# An antibody interface on a cyanobacterial DUF4327 protein

## The starting complex

The starting design is an antibody Fv whose heavy and light chains both rest against the target, a DUF4327 domain-containing protein from Cyanobacterium. Nothing here was tested at the bench: all structures and effects on binding are computed.

Target: MPNKQVIHPMVKLQQKVVSLVNSEIIKPNDSIGKIALLFGDQWSFFKSELVAYGFSMQDPVSDILVVETWDD

Starting design: VH: EVQLQESGPSLVKPSQTLSLTCSVTGDSISINYWSWIRKFPGNKLEYMGYIKSERRKYYHPSLKSRISITRDTSKNQYYLQLNSVTTEDTATYYCASYYGEVWGAGTTVTVSS VL: DIVLTQSPATLSVTPGDSVSLSCRASQSTLNLLHWYQQKSHESPRLLIKYVSERASGIPSRFSGSGSGTDFTLSINSVETEDFGMYFCQQMYLGSITFGGGTKLEIK

The predicted pose of the binder on its target:
């Protein structure tokens, strides 16, 4: 088989944020903490990963949108 | 008040490496994204890249093979390194905060033999 | 890359006129679109972020509008200090680009 296309969890988060902004459910300048309810049970994991990548819950959602790559 | 100041050579020869420093005062460099932007003759702007941490960088695709942006949090400075310059790299180089709230005054770099 | 096309390239006006500057994107920017001003012999400064949000200290005569691929910077009653270059910028997914600029000059 070719190399599997494993989507990095943070790429999945980023794709969902793109969809939410594109559909105007959230705005690019909304705080990251504001989107918690939209991720349900997965939020504790994503919050932990975002903090590890240096995000603050007060940062705008657009900061997630500009990341080119999610390195470990 | 946050202030940014570029420093480095004003003249670089083709094929050499251009190295610039941005000194930041009034804010910790580790808190925000910090960028390099250049303005060519003819008033065209190019966003060269940004750094927030070693894990969160961006480089313009046309520069990706020869650009490096790094930082030193103990000196509150971040740096631009552009390898293998040509005369087409002649420009005014700015450091700026991520959204452009604060800009340095700019430094003009001429690439000439 | 997302290409930003600004028009007109030059706009000649008399102080007091109201003007609109256009920025068109080759594909959706998700409204991560910002406007900058650069006066002669000065560094650029941020005017508008996220299409319509004025940056701190920017006079209310500046406003932004649009969505998707079409964006407008409006200046209501141009003042003499407003002459200079205006650039749009988009920041979607590692595709950070500027438009070619519009020069606002005195008629």
């Amino acid at each position: 088989m070719p190399n599997k296309q494993v989507i990095h969890p943070m790429v999945k988060l980023q794709q969902k944020v793109v969809s939410l902004v594109n559909s105007e459910i959230i705005k690019p300048n909304d705080s990251i903490g504001k989107i918690a309810l939209l991720f349900g049970d997965q939020w504790s994991f994503f919050k932990s990963e975002l903090v590890a990548y240096g995000f603050s819950m007060q940062d705008p959602v657009s900061d997630i949108l500009v990341v080119e790559t999610w390195d470990d | 008040e946050v202030q940014l100041q570029e420093s480095g050579p004003s003249l670089v020869k083709p094929s050499q490496t251009l190295s610039l420093t941005c000194s930041v005062t009034g804010d910790s460099i580790s808190i925000n994204y910090w960028s390099w932007i250049r303005k060519f003759p003819g008033n065209k702007l190019e966003y060269m890249g940004y750094i927030k941490s070693e894990r969160r960088k961006y480089y313009h695709p046309s520069l990706k093979s020869r650009i490096s942006i790094t930082r030193d949090t103990s000196k509150n400075q971040y740096y631009l390194q552009l390898n293998s310059v040509t005369t087409e790299d002649t420009a005014t180089y700015y450091c700026a905060s991520y959204y452009g709230e604060v800009w340095g005054a700019g430094t003009t770099v001429t690439v000439s033999s | 890359d997302i290409v930003l096309t600004q028009s007109p390239a030059t706009l000649s006006v008399t102080p007091g006129d109201s003007v609109s500057l256009s920025c068109r994107a080759s594909q959706s920017t998700l409204n991560l679109l910002h406007w900058y001003q650069q006066k002669s012999h000065e560094s650029p400064r941020l005017l508008i972020k996220y299409v319509s949000e004025r940056a701190s200290g920017i006079p209310s005569r500046f406003s932004g509008s649009g969505s998707g691929t079409d964006f407008t910077l409006s200046i209501n009653s141009v003042e003499t200090e407003d002459f200079g270059m205006y650039f749009c910028q988009q920041m979607y997914l590692g595709s950070i680009t500027f438009g070619g600029g519009t020069k606002l000059e005195i008629k």

Binder residues carry H: or L: for the heavy or light chain, and target residues have no prefix. Numbering is sequential along each chain and follows no antibody scheme.

The light chain covers the target's helical residues Q14, V18, N22, S62 and L65, together with loop residues P28 and N29. On the heavy chain, CDR-H2 follows the stretch from Y53 to D59, CDR-H3 hydrogen-bonds to S62 and D63, and the framework residue H:K64 pairs with E68.

## The surface from V18 to V67

The first variant is H:Y50->H / L:L32->R / L:Y50->R. H:Y50 grazes V66 and V67, L:L32 lies against P28, S62 and L65, and L:Y50 covers P28 and N29 while hydrogen-bonding to S62. This variant is predicted to lose affinity. It has no reliable pose, so its contacts are unknown. Charged arginines may suit this partly nonpolar patch poorly, though no swap can be singled out.

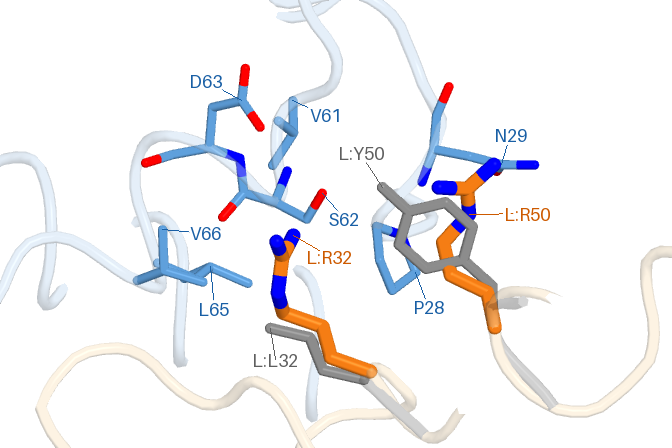
L:L32->R / L:Y50->R, overlaid on the earlier pose near P28, N29, S62 and L65, with old side chains gray, new ones orange and target residues blue. Throughout, dashed lines are the polar contacts of just the one model drawn; only those that persist from model to model count as bonds in the text.

H:Y50->W / L:Y92->H replaces the tyrosine beside V66 and V67 and another that leans on V18. Of the starting design and this variant, the better predicted binder is the starting design. The variant's placement is uncertain. Tryptophan may be too bulky, or histidine too polar a partner for valine.

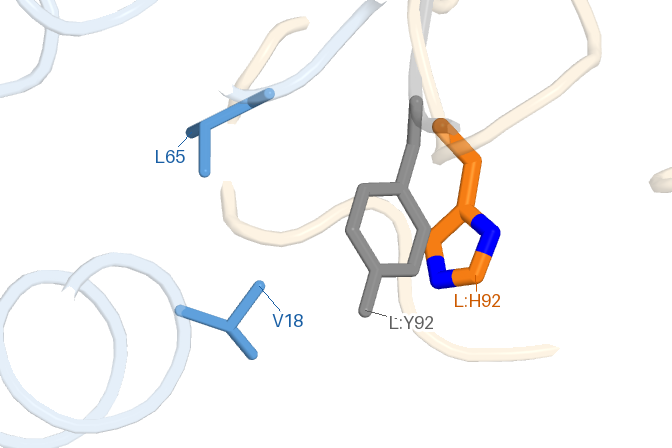
L:Y92->H beside target V18 and L65.

In H:R55->Y / H:Y98->F / L:L30->Q / L:E53->L, the outgoing H:R55 hydrogen-bonds to Y53, H:Y98 brushes D63 and V66, L:L30 meets V18 and N22, and L:E53 hydrogen-bonds to N29. With these swaps, modelled binding holds steady. H:F98 settles against V66, L:Q30 hydrogen-bonds to N22, and H:Y99 reaches P60. However, H:Y55 and L:L53 only skim their partners, and contacts with E68, V18 and Q14 lapse elsewhere. Gains and losses plausibly cancel.

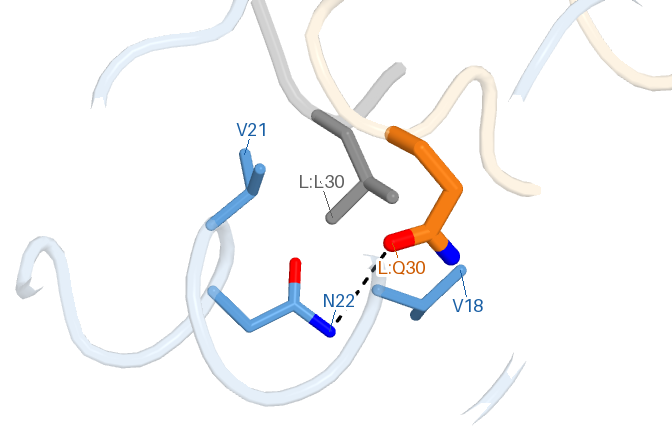
L:L30->Q among target V18, V21 and N22.

## CDR-H3 and the light-chain loops

Here H:Y98->L is examined, at the tyrosine that lightly touches D63 and V66. Predicted binding is essentially unaffected. The leucine just reaches D63, while L:M91 gains contact with V66. The aromatic ring appears dispensable in this setting.

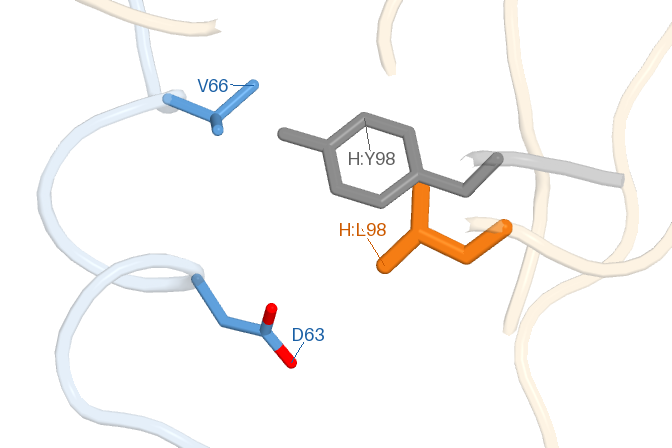
H:Y98->L near target D63 and V66.

L:L32->M alters the side chain lying against P28, S62 and L65. The variant is predicted to be affinity-enhancing and becomes the best design so far. Methionine keeps the same partners, and L:L93 loses Q14, so the contacts do not explain the gain. A flexible nonpolar chain may simply fit the space more comfortably than leucine.

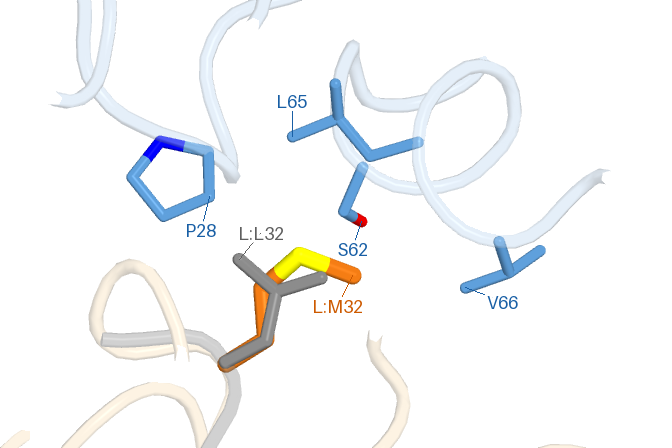
L:L32->M with target P28, S62, L65 and V66.

L:Y92->F removes the hydroxyl from a ring that now only grazes V18 and L65. The variant is expected to keep its affinity and is not retained. Phenylalanine sits more firmly on V18, and L:L93 regains Q14. The hydroxyl seems to contribute little.

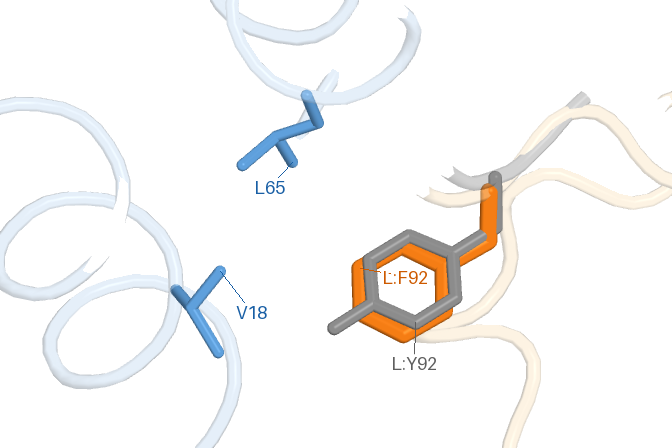
L:Y92->F next to target V18 and L65.

L:N31->K lengthens a residue in faint contact with P28. Between this variant and the best design so far, the prediction favors neither, and asparagine stays. The lysine forms a salt bridge with E24, and L:I96 meets V66. A charge pair at the rim may return little more than it costs to displace water.

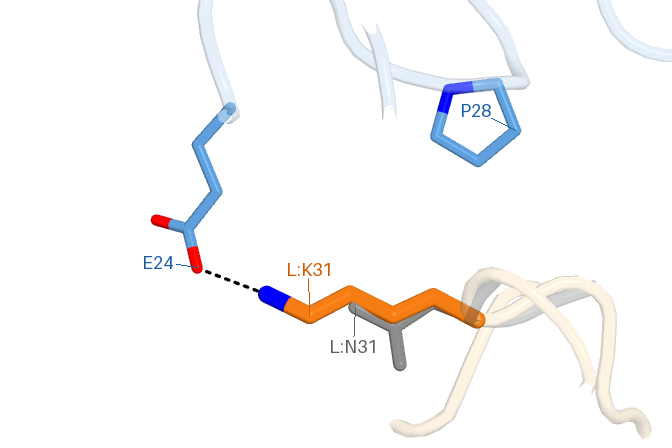
L:N31->K near target E24 and P28.

## CDR-H2 and the light-chain face

H:R55->G / L:Y92->F / L:L93->N changes the arginine resting on Y53, the ring near V18 and L65, and the leucine whose backbone hydrogen-bonds to that of L65. When these swaps are introduced, predicted binding declines. No dependable pose emerges. Since L:Y92->F is neutral alone, suspicion falls on the missing arginine side chain or the polar replacement for leucine.

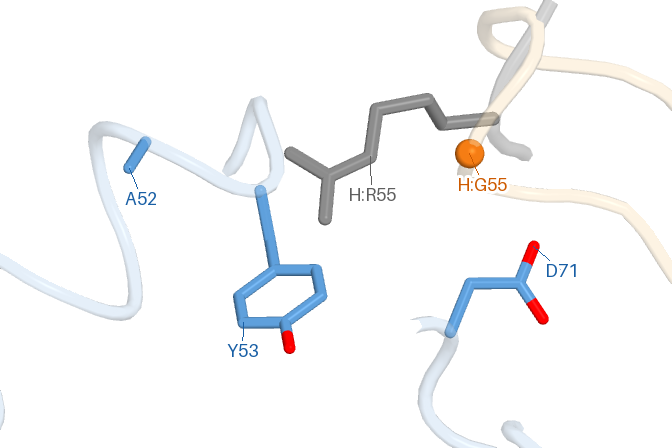
H:R55->G near target A52, Y53 and D71.

The next variant is H:R56->N / L:M32->Y. The arginine hydrogen-bonds to the Y53 backbone and lies on F55, while the methionine contacts P28, S62 and L65. Modelled binding is diminished by the pair. The complex is too uncertain to read, but asparagine may cover F55 poorly, and tyrosine may crowd a site that accepts leucine and methionine.

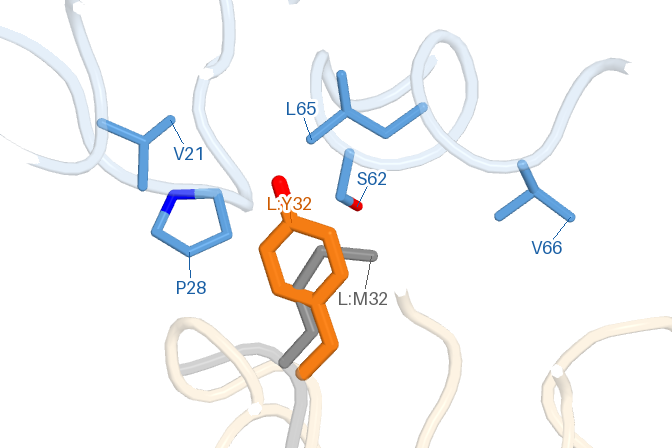
L:M32->Y amid target V21, P28, S62 and L65.

H:R56->L / L:M32->I / L:I96->F revisits both positions and adds one that has no lasting hold on the target. This variant is predicted to be affinity-enhancing, and all three swaps are carried forward. H:L56 lies against F55 and V67, L:I32 keeps P28 and S62, L:F96 reaches V66, and L:Y92 closes on L65. The bond from H:R56 to Y53 goes, as do some contacts with S62 and N22. Better coverage of nonpolar surface probably outweighs these losses, although the credit is shared.

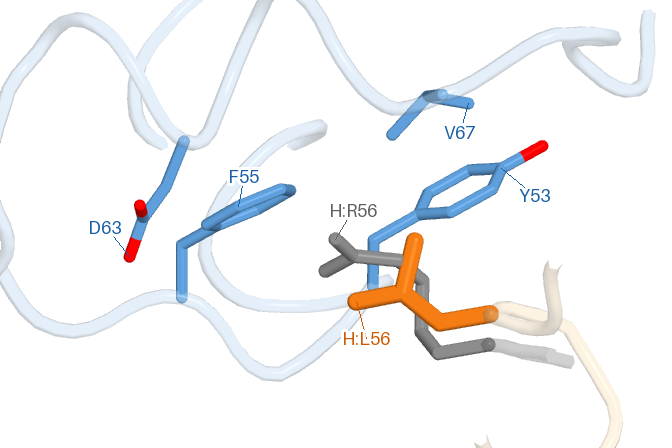
H:R56->L with target Y53, F55 and V67.

H:Y50->L / H:R55->D / L:Y50->G / L:L93->S spans both chains. At this stage H:Y50 contacts V66, H:R55 rests on Y53 and pairs with D71, and L:Y50 covers P28, N29 and P60 while bonding to S62. L:L93 has no persistent partner. The variant is predicted to suffer a large loss of affinity. Its pose is unresolved. Aspartate could be repelled by D71, and glycine removes a broad aromatic surface, but the separate effects are unknown.

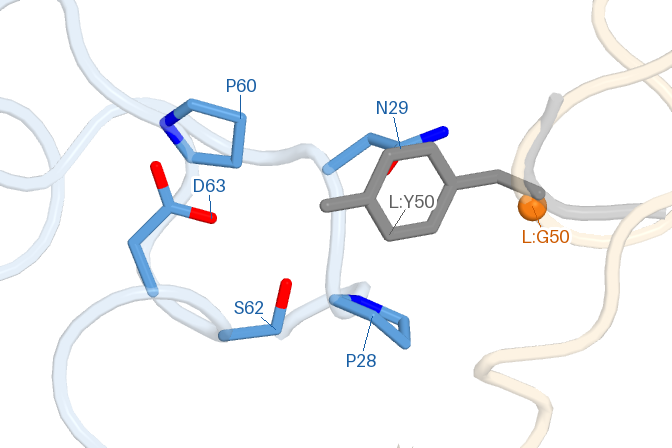
L:Y50->G beside target P28, N29, P60 and S62.

## CDR-H3 at D63

H:Y99->I replaces a tyrosine that hydrogen-bonds to D63. Compared with the best design so far, the variant is the better predicted binder and takes its place. Isoleucine makes no stable contact. H:Y33 moves against D63, while the hydrogen bonds from H:K52 to G54 and from L:Y50 to S62 disappear. These changes offer no clear reason for the improvement.

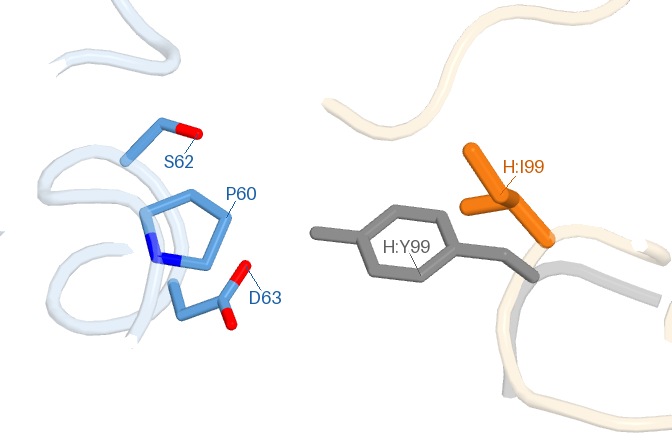
H:Y99->I near target P60, S62 and D63.

H:Y98->N / H:I99->Y / H:E101->D / L:Y92->F follows. H:Y98 now hydrogen-bonds to D63, H:I99 and H:E101 stay clear of the target, and L:Y92 contacts L65. With these swaps, computed binding improves, and all are kept. The restored H:Y99 bonds to D63 and lies on V66, L:F92 turns to V18, and H:N98 and H:D101 make no regular contact. H:K52 and H:R55 regain hydrogen bonds to G54 and Y53, although H:Y58 leaves V66 and L:L30 leaves V18. As tyrosine has now both left and returned in favored variants, its value at H:99 probably depends on its neighbors.

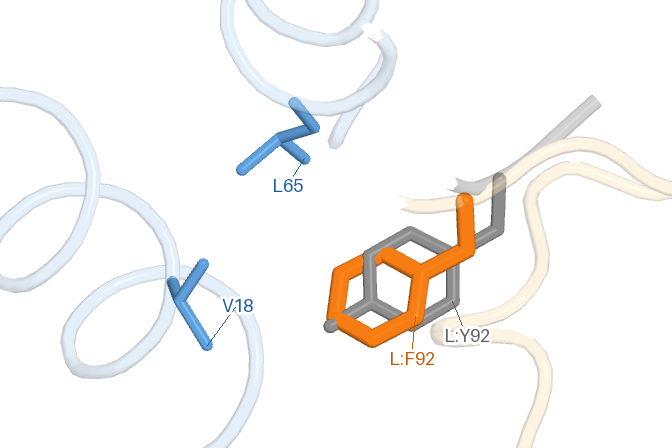
L:Y92->F with target V18 and L65.

## The helices and the C-terminal loop

In H:R55->Q / L:Y50->P / L:F92->V / L:L93->P, the outgoing H:R55 bonds to Y53 and the D71 backbone, and L:Y50 covers P28, N29 and S62. L:F92 contacts V18, while L:L93 touches Q14 and bonds to the L65 backbone. Predicted binding is diminished by this set. H:Q55 lies along Y53, D71 and D72, L:P50 retains only a backbone bond to N29, L:V92 loses touch, and L:P93 shifts to V66, V67 and E68. Salt bridges to D59 and E68 also break. The smaller side chains probably uncover useful surface, and proline lacks the amide hydrogen needed to donate a backbone bond.

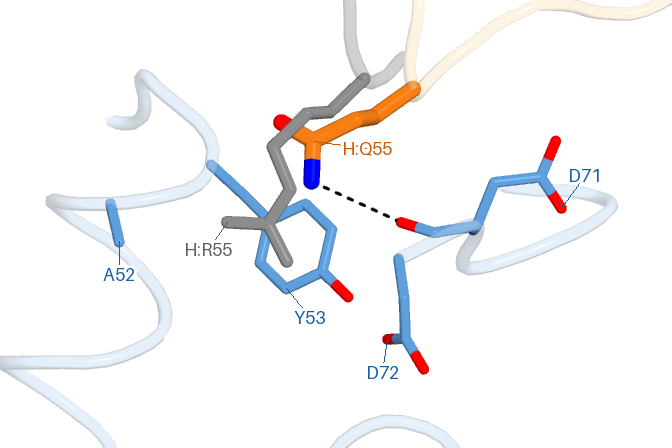
H:R55->Q with target Y53, D71 and D72.

L:L93->V shortens the leucine that touches Q14 and pairs its backbone with L65. The variant is predicted to be strongly affinity-lowering. Valine merely brushes Q14, L65, V66 and V67, the backbone bond is gone, and L:M91 loses V66. Its shorter reach and its branching close to the backbone may both disturb the seating of CDR-L3.

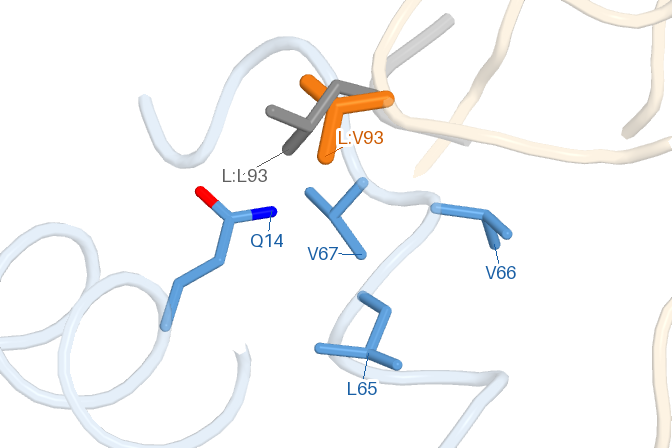
L:L93->V among target Q14, L65, V66 and V67.

H:Y33->V / L:L30->I changes a tyrosine that lies on D63 and bonds to its backbone, and a leucine that contacts N22. The variant is predicted to gain affinity, and both swaps are retained. L:I30 nestles against V18, V21 and L65, and L:F92 also reaches L65. H:V33 scarcely meets D63, but H:K52 now forms a salt bridge with it and gives up its bond to G54. Fuller nonpolar packing, the new charge pair, or both may be responsible.

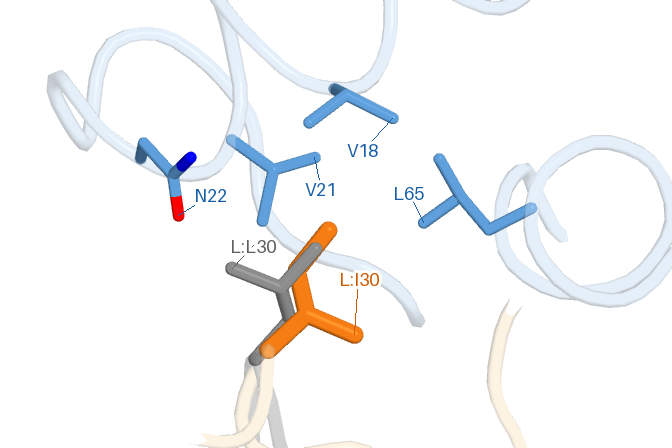
L:L30->I among target V18, V21, N22 and L65.

## The assembled interface

This last variant is the best overall, with a confidently modelled interface and far better predicted binding than the start. It carries H:Y33->V / H:R56->L / H:Y98->N / H:E101->D and L:L30->I / L:L32->I / L:Y92->F / L:I96->F.

Final design: VH: EVQLQESGPSLVKPSQTLSLTCSVTGDSISINVWSWIRKFPGNKLEYMGYIKSERLKYYHPSLKSRISITRDTSKNQYYLQLNSVTTEDTATYYCASNYGDVWGAGTTVTVSS VL: DIVLTQSPATLSVTPGDSVSLSCRASQSTINILHWYQQKSHESPRLLIKYVSERASGIPSRFSGSGSGTDFTLSINSVETEDFGMYFCQQMFLGSFTFGGGTKLEIK

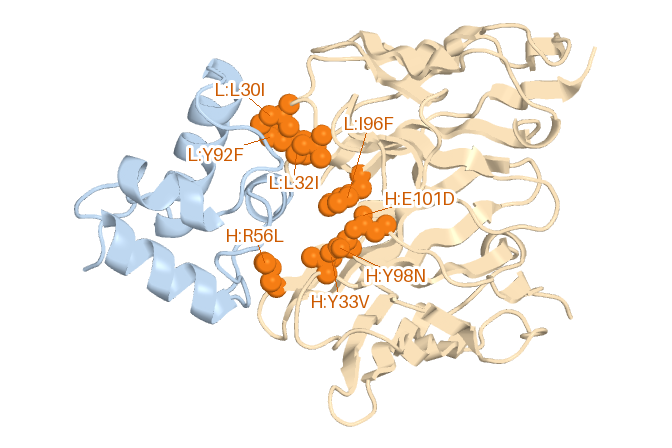
The final complex, with the target pale blue, the binder pale orange and side chains that differ from the start as orange spheres.

The predictions favor nonpolar coverage of V18, V21, P28, F55, L65, V66 and V67. Medium-sized nonpolar side chains suit L:30, L:32 and H:56, and phenylalanine fits at L:92 and L:96. The clearest single-position evidence is for methionine over leucine at L:32, where isoleucine later serves, and for leucine over valine at L:93, where the backbone pairs with L65.

Around this core, the favored design keeps polar partners: lysine at H:52 for D59 and D63, arginine at H:55 for Y53 and D71, and tyrosine at L:50 for P28, N29 and S62. Tyrosine at H:99 serves D63 and V66, though its worth depends on context. An added salt bridge to E24 brings no predicted benefit.

Besides valine at L:93, the predictions disfavor combinations that put arginine or tyrosine at L:32, remove the tyrosine at H:50 or L:50, strip or reverse the charge at H:55 with glycine or aspartate, or place a polar residue or proline at L:93. These warnings come from grouped swaps, so each is tentative for the individual position.